# Antibody mutations at an acylphosphatase interface

The target is acylphosphatase from the Parcubacteria group: MERMFFRVIGLVQGVFFRESARTVAKSLGITGFVRNDADGSVVITAEGNGEALQKLEEWCKKGTEWSRVDRVESRKDTATGEFTGFEIR

The starting antibody Fv, numbered sequentially along each chain, is: VH: EVQLVESGGGLMRPGGSLKLSCAASGFISENSMESWVRQTPEKRLEWVAYIFGRDGRTYYADTEKGRFTISRDNAKNTLYLQLSSLKIEDTAMYYCVRNDEDEPGLQYWGQGTSVTVSS VL: DIKMTQSPSSMYASLGERVTFTCKASQDIEFFLSWFQQRPGKSPKTLIYRSDDLADGVPSRFSGSGSGQDYSLTISSLEYEDMGVYFCLQFKKKQATFGGGTKLELK

Backbone model:
Amino acid sequence: MERMFFRVIGLVQGVFFRESARTVAKSLGITGFVRNDADGSVVITAEGNGEALQKLEEWCKKGTEWSRVDRVESRKDTATGEFTGFEIR
Amino acid sequence: EVQLVESGGGLMRPGGSLKLSCAASGFISENSMESWVRQTPEKRLEWVAYIFGRDGRTYYADTEKGRFTISRDNAKNTLYLQLSSLKIEDTAMYYCVRNDEDEPGLQYWGQGTSVTVSS
Amino acid sequence: DIKMTQSPSSMYASLGERVTFTCKASQDIEFFLSWFQQRPGKSPKTLIYRSDDLADGVPSRFSGSGSGQDYSLTISSLEYEDMGVYFCLQFKKKQATFGGGTKLELK
């Protein structure tokens, strides 16, 4: 089990990004959460296998049909196993 | 409790124009999306137009080919649909629909306002 | 545009019966599918978001499933209040499209 933090920068709030991210994460068996940050970005904390986390990151680079993703910043963290599902916060 | 009330429907001739209004009560998040959805006499549902609250971007069904304009007045908490160059196939019940943050589903529906186009 | 096909156009079922509605998309819509119920004389009401996520206040007898191009809505045990027309909607693309609906009537 690995853990990643993503910061998604662009026109990404109010365009169904969080619910879409939750749907993708759920289909990949990923746990964690997604939230809107005050700076206009969307942030994700995600735990799962490395291949699943890579697929989630690639999805974040594309986003929804309505978003404009300018970049995705990522950081590997130490997995804790603290999450039981994937939530919108 | 969100309540959506449409108005402005009526009987029109082809080529005419009509402006529909939707008054909303209750809180509307800046991250909400608002839509017009119509139901034809054959009971088919068609998404006509939508507008994002956060940035004001608008999207339209290809079928109206630029004849309609969606807009909103934030101060009045009111959504509009300007119908122009009306055709018989625009005959429908027009529903105002609002989504909460990040829900792409059509969550809160008004009662509808009827538009009939006939020669 | 993505075409959404619902079949059959109508069906009859008895109270307590298990009922399944189907919806097929002309291309992969990646779970971006919602289900709606319209009771006679009423506005549509959303039942399911994102293929399988029940909307608030929707009874647990409703469930959704599916992936890719093929999606289903199931009522585990039909109740009288479930009569009406059921629509699916894809919102994977900017041109959102509804299926043609399936009318459910009591036997």

All structures and binding effects described here are predicted by computation, not measured.

## Charged and polar edges

The first mutant combines heavy Asn99 to Glu, light Arg50 to Lys and light Lys94 to Ile, and ranks level with the start, which is kept. Lys50 preserves the salt bridge to target Glu19, and Ile94 still rests against target Glu65 and Trp66. Glu99, like the asparagine, only grazes target Phe16.

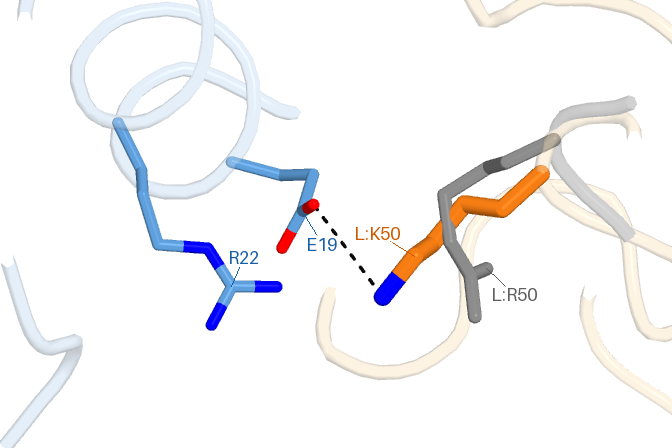
Light Arg50 to Lys near target Glu19 and Arg22, with the old binder overlaid on the new pose, the old side chain gray, the new orange and the target blue. Here and below, any dashes link polar atoms that lie close in one sampled model; some don't hold up in repeat predictions, and the text doesn't count them.

Heavy Asn31 to Arg, heavy Met33 to Lys and light Lys94 to Thr together score far below the start. No reliable pose emerges, so the cause is uncertain. Met33 originally lies against target Phe16, where a charge may be hard to bury.

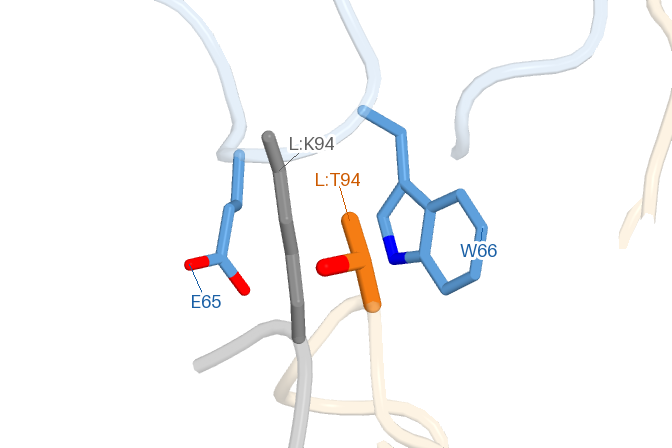
Light Lys94 to Thr beside target Glu65 and Trp66.

With heavy Asn31 to Arg and heavy Tyr59 to Ser, the design ranks worse. Arg31 loosens the contact with target Gly14, and the small serine gives up the tyrosine's packing against target Trp66. Light-chain salt bridges to target Arg22 and Lys26 also disappear.

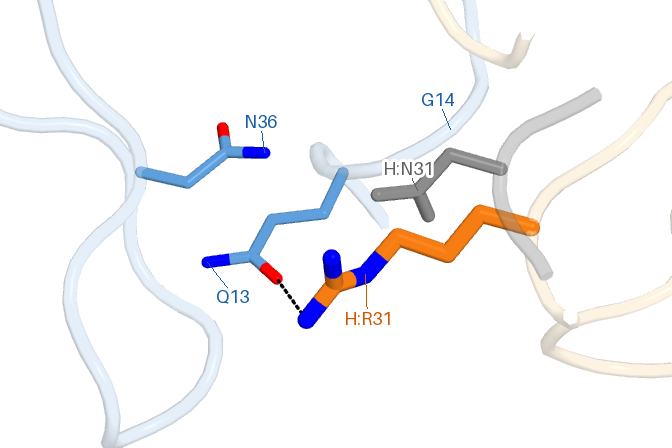
Heavy Asn31 to Arg near target Gln13, Gly14 and Asn36.

## The heavy chain around target Phe16 and Arg18

Pairing heavy Phe52 to Trp with heavy Asp102 to Lys puts the mutant far below the start. Trp52 hydrogen-bonds to the backbone of target Gly14 but leaves Phe16, and neighboring heavy residues lose contacts, perhaps displaced by the larger ring. Lys102 forfeits the aspartate's salt bridge to target Arg18.

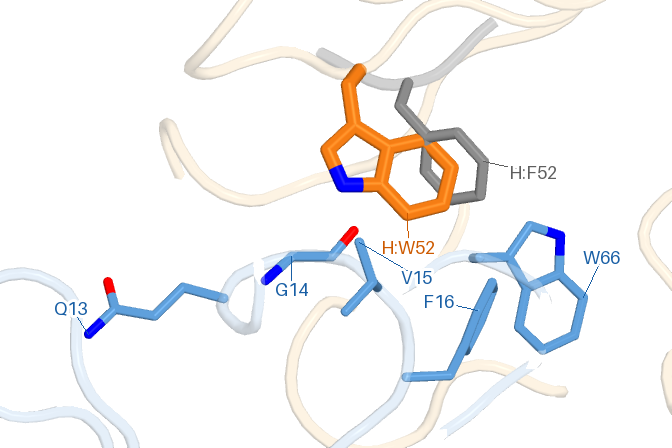
Heavy Phe52 to Trp among target Gly14, Val15, Phe16 and Trp66.

Heavy Glu101 to Leu with light Phe91 to Val ranks worse. Leu101 trades a salt bridge with target Arg18 for nonpolar contact with Gly14 and Phe16. Val91 seems too short to replace a ring that touched both target Phe16 and Trp66.

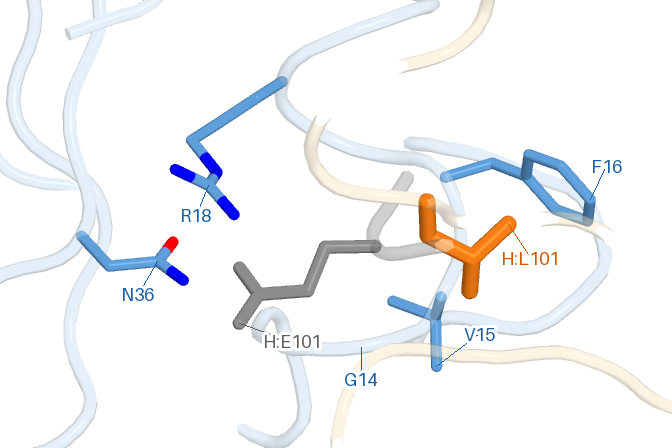
Heavy Glu101 to Leu near target Gly14, Phe16 and Arg18.

Combined with heavy Tyr59 to Leu, heavy Glu101 to Leu scores below the start. Leu59 still meets target Trp66, although heavy Tyr50 loses its hydrogen bond to that residue. Both Leu101 mutants lack this position's bridge to target Arg18, suggesting that the acid matters.

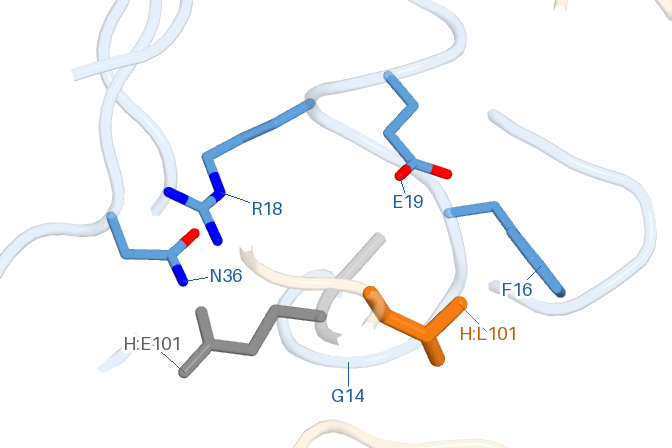
Heavy Glu101 to Leu beside target Phe16, Arg18 and Glu19.

Heavy Asp102 to Ala and light Asp52 to Asn leave the ranking essentially unchanged and are not retained. They remove salt bridges to target Arg18 and Lys26, respectively. Heavy Glu101 may compensate by contacting target Phe16 and hydrogen-bonding to the Arg18 backbone.

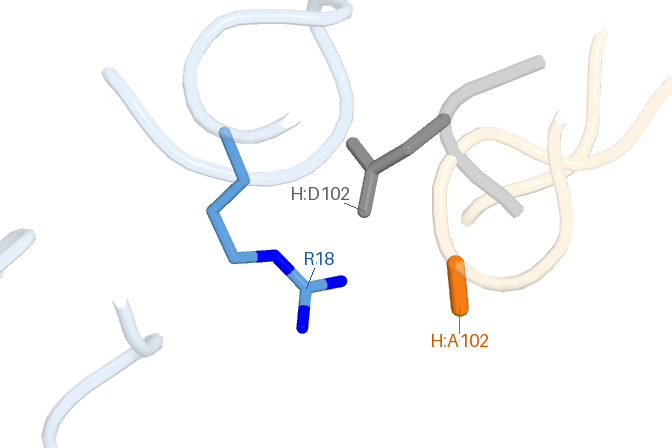
Heavy Asp102 to Ala near target Arg18, with the old binder overlaid on the new pose.

## The light chain around target Trp66

The mutant carrying heavy Gly53 to Leu and light Phe32 to Trp ranks better, and both mutations carry forward in the best design so far. Whereas Phe32 lay against target Ser20, the broader tryptophan reaches both Phe16 and Trp66. That aromatic packing is a plausible cause. Neither residue at heavy 53 holds a contact with the target, but an indirect effect on the loop remains possible.

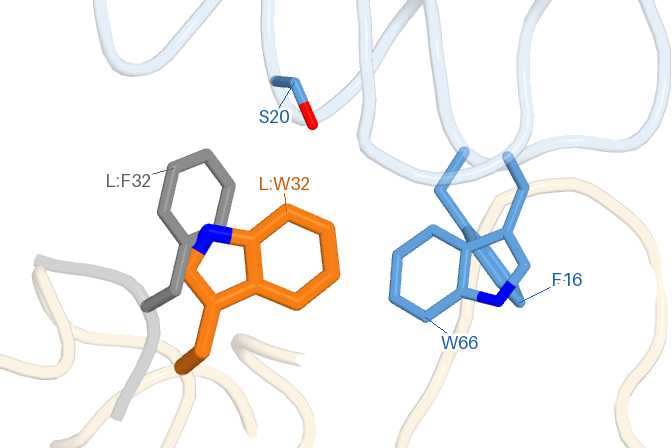
Light Phe32 to Trp among target Phe16, Ser20 and Trp66.

Adding heavy Tyr59 to Thr and light Phe91 to Tyr gives a mutant that ranks far worse than the best design so far. Thr59 lets go of target Trp66, while Tyr91 leaves Phe16 and only brushes Trp66. Light Trp32 also moves off both rings toward target Ser20 and Thr23.

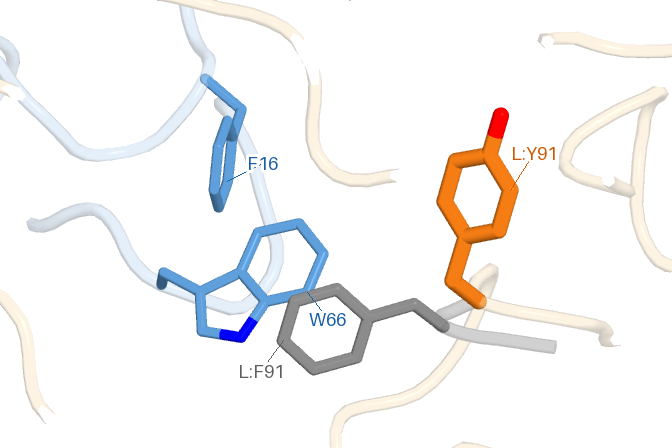
Light Phe91 to Tyr beside target Phe16 and Trp66.

Heavy Asn31 to Glu with light Phe91 to Tyr scores far below the best design so far. Glu31, at a position already touching target Gly14, hydrogen-bonds to its backbone, but Tyr91 and light Trp32 again withdraw from the target's aromatic pair. The repetition suggests that the added hydroxyl fits poorly in this nonpolar cluster.

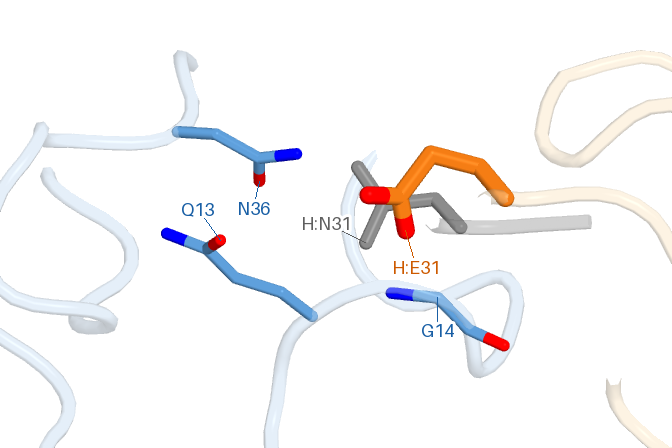
Heavy Asn31 to Glu near target Gln13, Gly14 and Asn36.

## The heavy-chain loops

Heavy Asp55 to Val and heavy Asp102 to Lys rank about even with the best design so far, which stands. Val55 settles against target Val15, where the aspartate only skimmed Leu11, and Lys102 breaks the bridge to target Arg18. This tolerance points toward heavy Trp52 as the earlier liability alongside Lys102, though the backgrounds differ and Val55 could mask a cost.

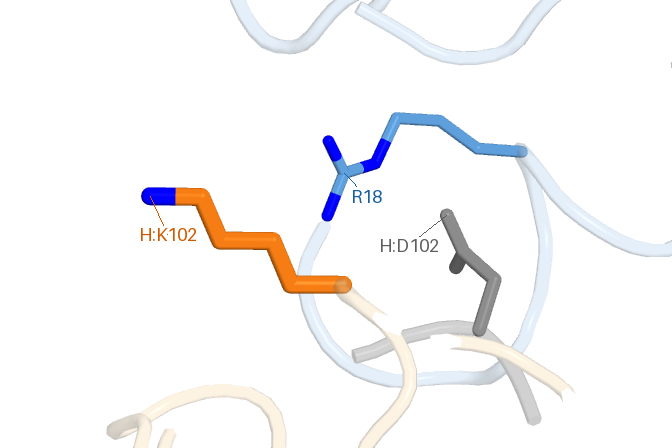
Heavy Asp102 to Lys near target Arg18, with the old binder overlaid on the new pose.

The combination of heavy Asn31 to Arg and heavy Arg54 to Lys ranks worse. Arg31 keeps contact with target Gly14 and gains a hydrogen bond to Gln13. Lys54, however, loses the arginine's hydrogen bond and packing with that glutamine, possibly because its smaller charged group cannot reproduce them.

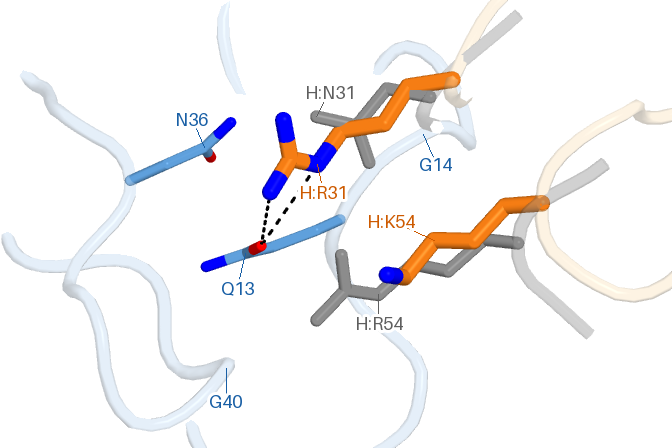
Heavy Asn31 to Arg and heavy Arg54 to Lys near target Gln13 and Gly14.

Heavy Tyr59 to Pro with heavy Pro104 to Met falls below the best design so far. Met104 keeps the proline's contact with target Phe16 and adds Glu19, but Pro59 abandons target Trp66. Both mutations also alter backbone flexibility, so the lost ring is only one possible cause.

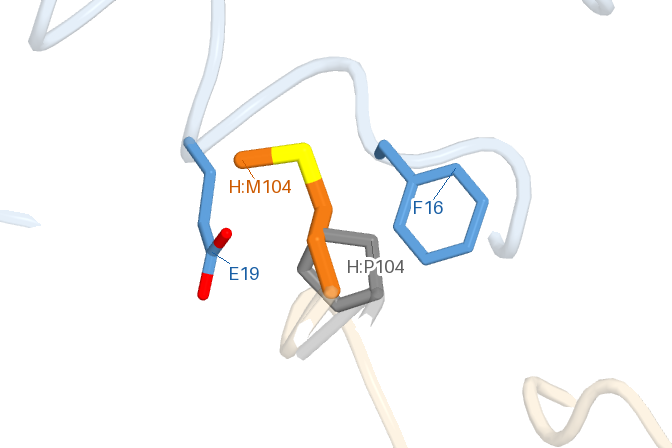
Heavy Pro104 to Met beside target Phe16 and Glu19.

## The aromatic center and its rim

Three light-chain mutations, Phe31 to Tyr, Asp53 to Glu and Phe91 to Met, together score above the best design so far and are all kept. Flexible, nonpolar Met91 maintains contact with target Phe16 and Trp66. The longer Glu53 forms salt bridges to target Arg22 and Lys26, where the aspartate hardly reached Arg22. Tyr31 gains a faint contact with target Thr23, and heavy Glu101 adds hydrogen bonds to target Asn36 and the Gly14 backbone. The individual contributions cannot be separated.

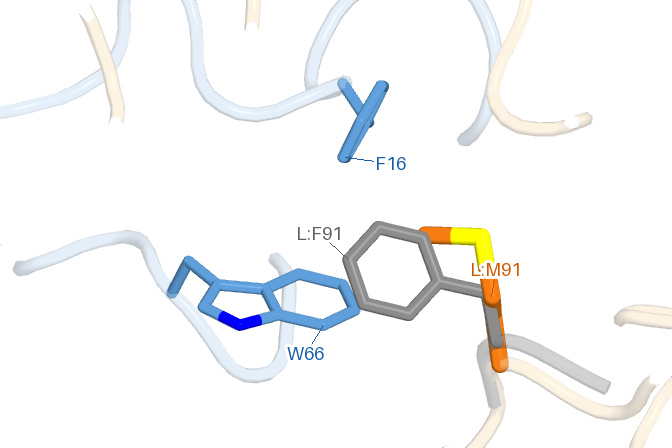
Light Phe91 to Met beside target Phe16 and Trp66.

With heavy Asp55 to Asn and light Ala96 to Met, the design ranks better, and both are retained. Asn55 just reaches target Val15, while light 96 has no stable target contact before or after. Heavy Arg57 loses its hydrogen bond to the target Trp66 backbone and approaches the like-charged Arg68. These contacts do not explain the gain.

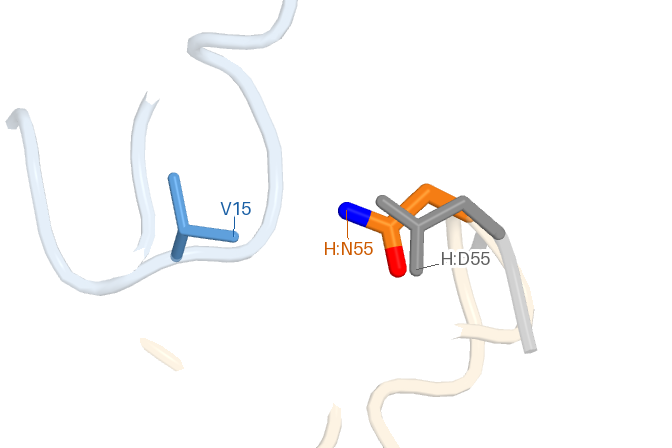
Heavy Asp55 to Asn near target Val15.

## The complete interface

This last mutant is the best overall, ranking far better than the start with a confidently predicted interface. It carries heavy Leu53 and Asn55, and light Tyr31, Trp32, Glu53, Met91 and Met96.

Its sequence is: VH: EVQLVESGGGLMRPGGSLKLSCAASGFISENSMESWVRQTPEKRLEWVAYIFLRNGRTYYADTEKGRFTISRDNAKNTLYLQLSSLKIEDTAMYYCVRNDEDEPGLQYWGQGTSVTVSS VL: DIKMTQSPSSMYASLGERVTFTCKASQDIEYWLSWFQQRPGKSPKTLIYRSDELADGVPSRFSGSGSGQDYSLTISSLEYEDMGVYFCLQMKKKQMTFGGGTKLELK

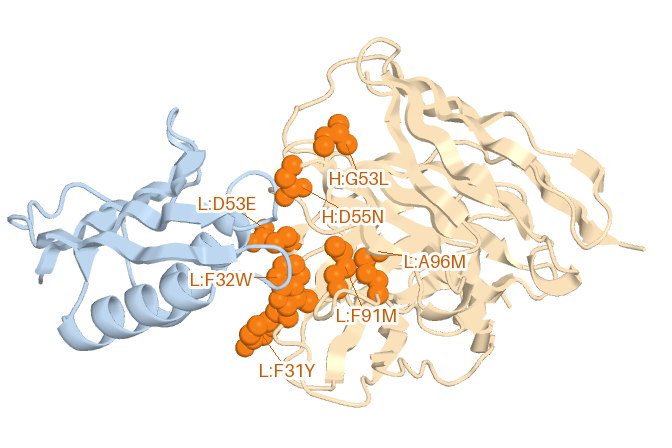
The final complex, with the target pale blue, the binder pale orange and side chains that differ from the start as orange spheres.

The predictions favor a nonpolar enclosure around target Phe16 and Trp66. Heavy Phe52 and light Trp32 contact both rings, heavy Met33, heavy Pro104 and light Met91 cover Phe16, and heavy Tyr50 and Tyr59 flank Trp66.

Around this center, they favor complementary polar groups: heavy Glu101 for target Arg18 and the Gly14–Val15 backbone, heavy Arg54 for target Gln13, a basic residue at light 50 for target Glu19, and glutamate at light 53 for target Lys26. The acid at heavy 102 appears more dispensable.

The predictions disfavor tyrosine or valine at light 91, leucine at heavy 101, tryptophan at heavy 52, charged residues at heavy 31 and nonaromatic replacements for heavy Tyr59. Each of these was tested alongside other mutations, so the preferences remain inferences.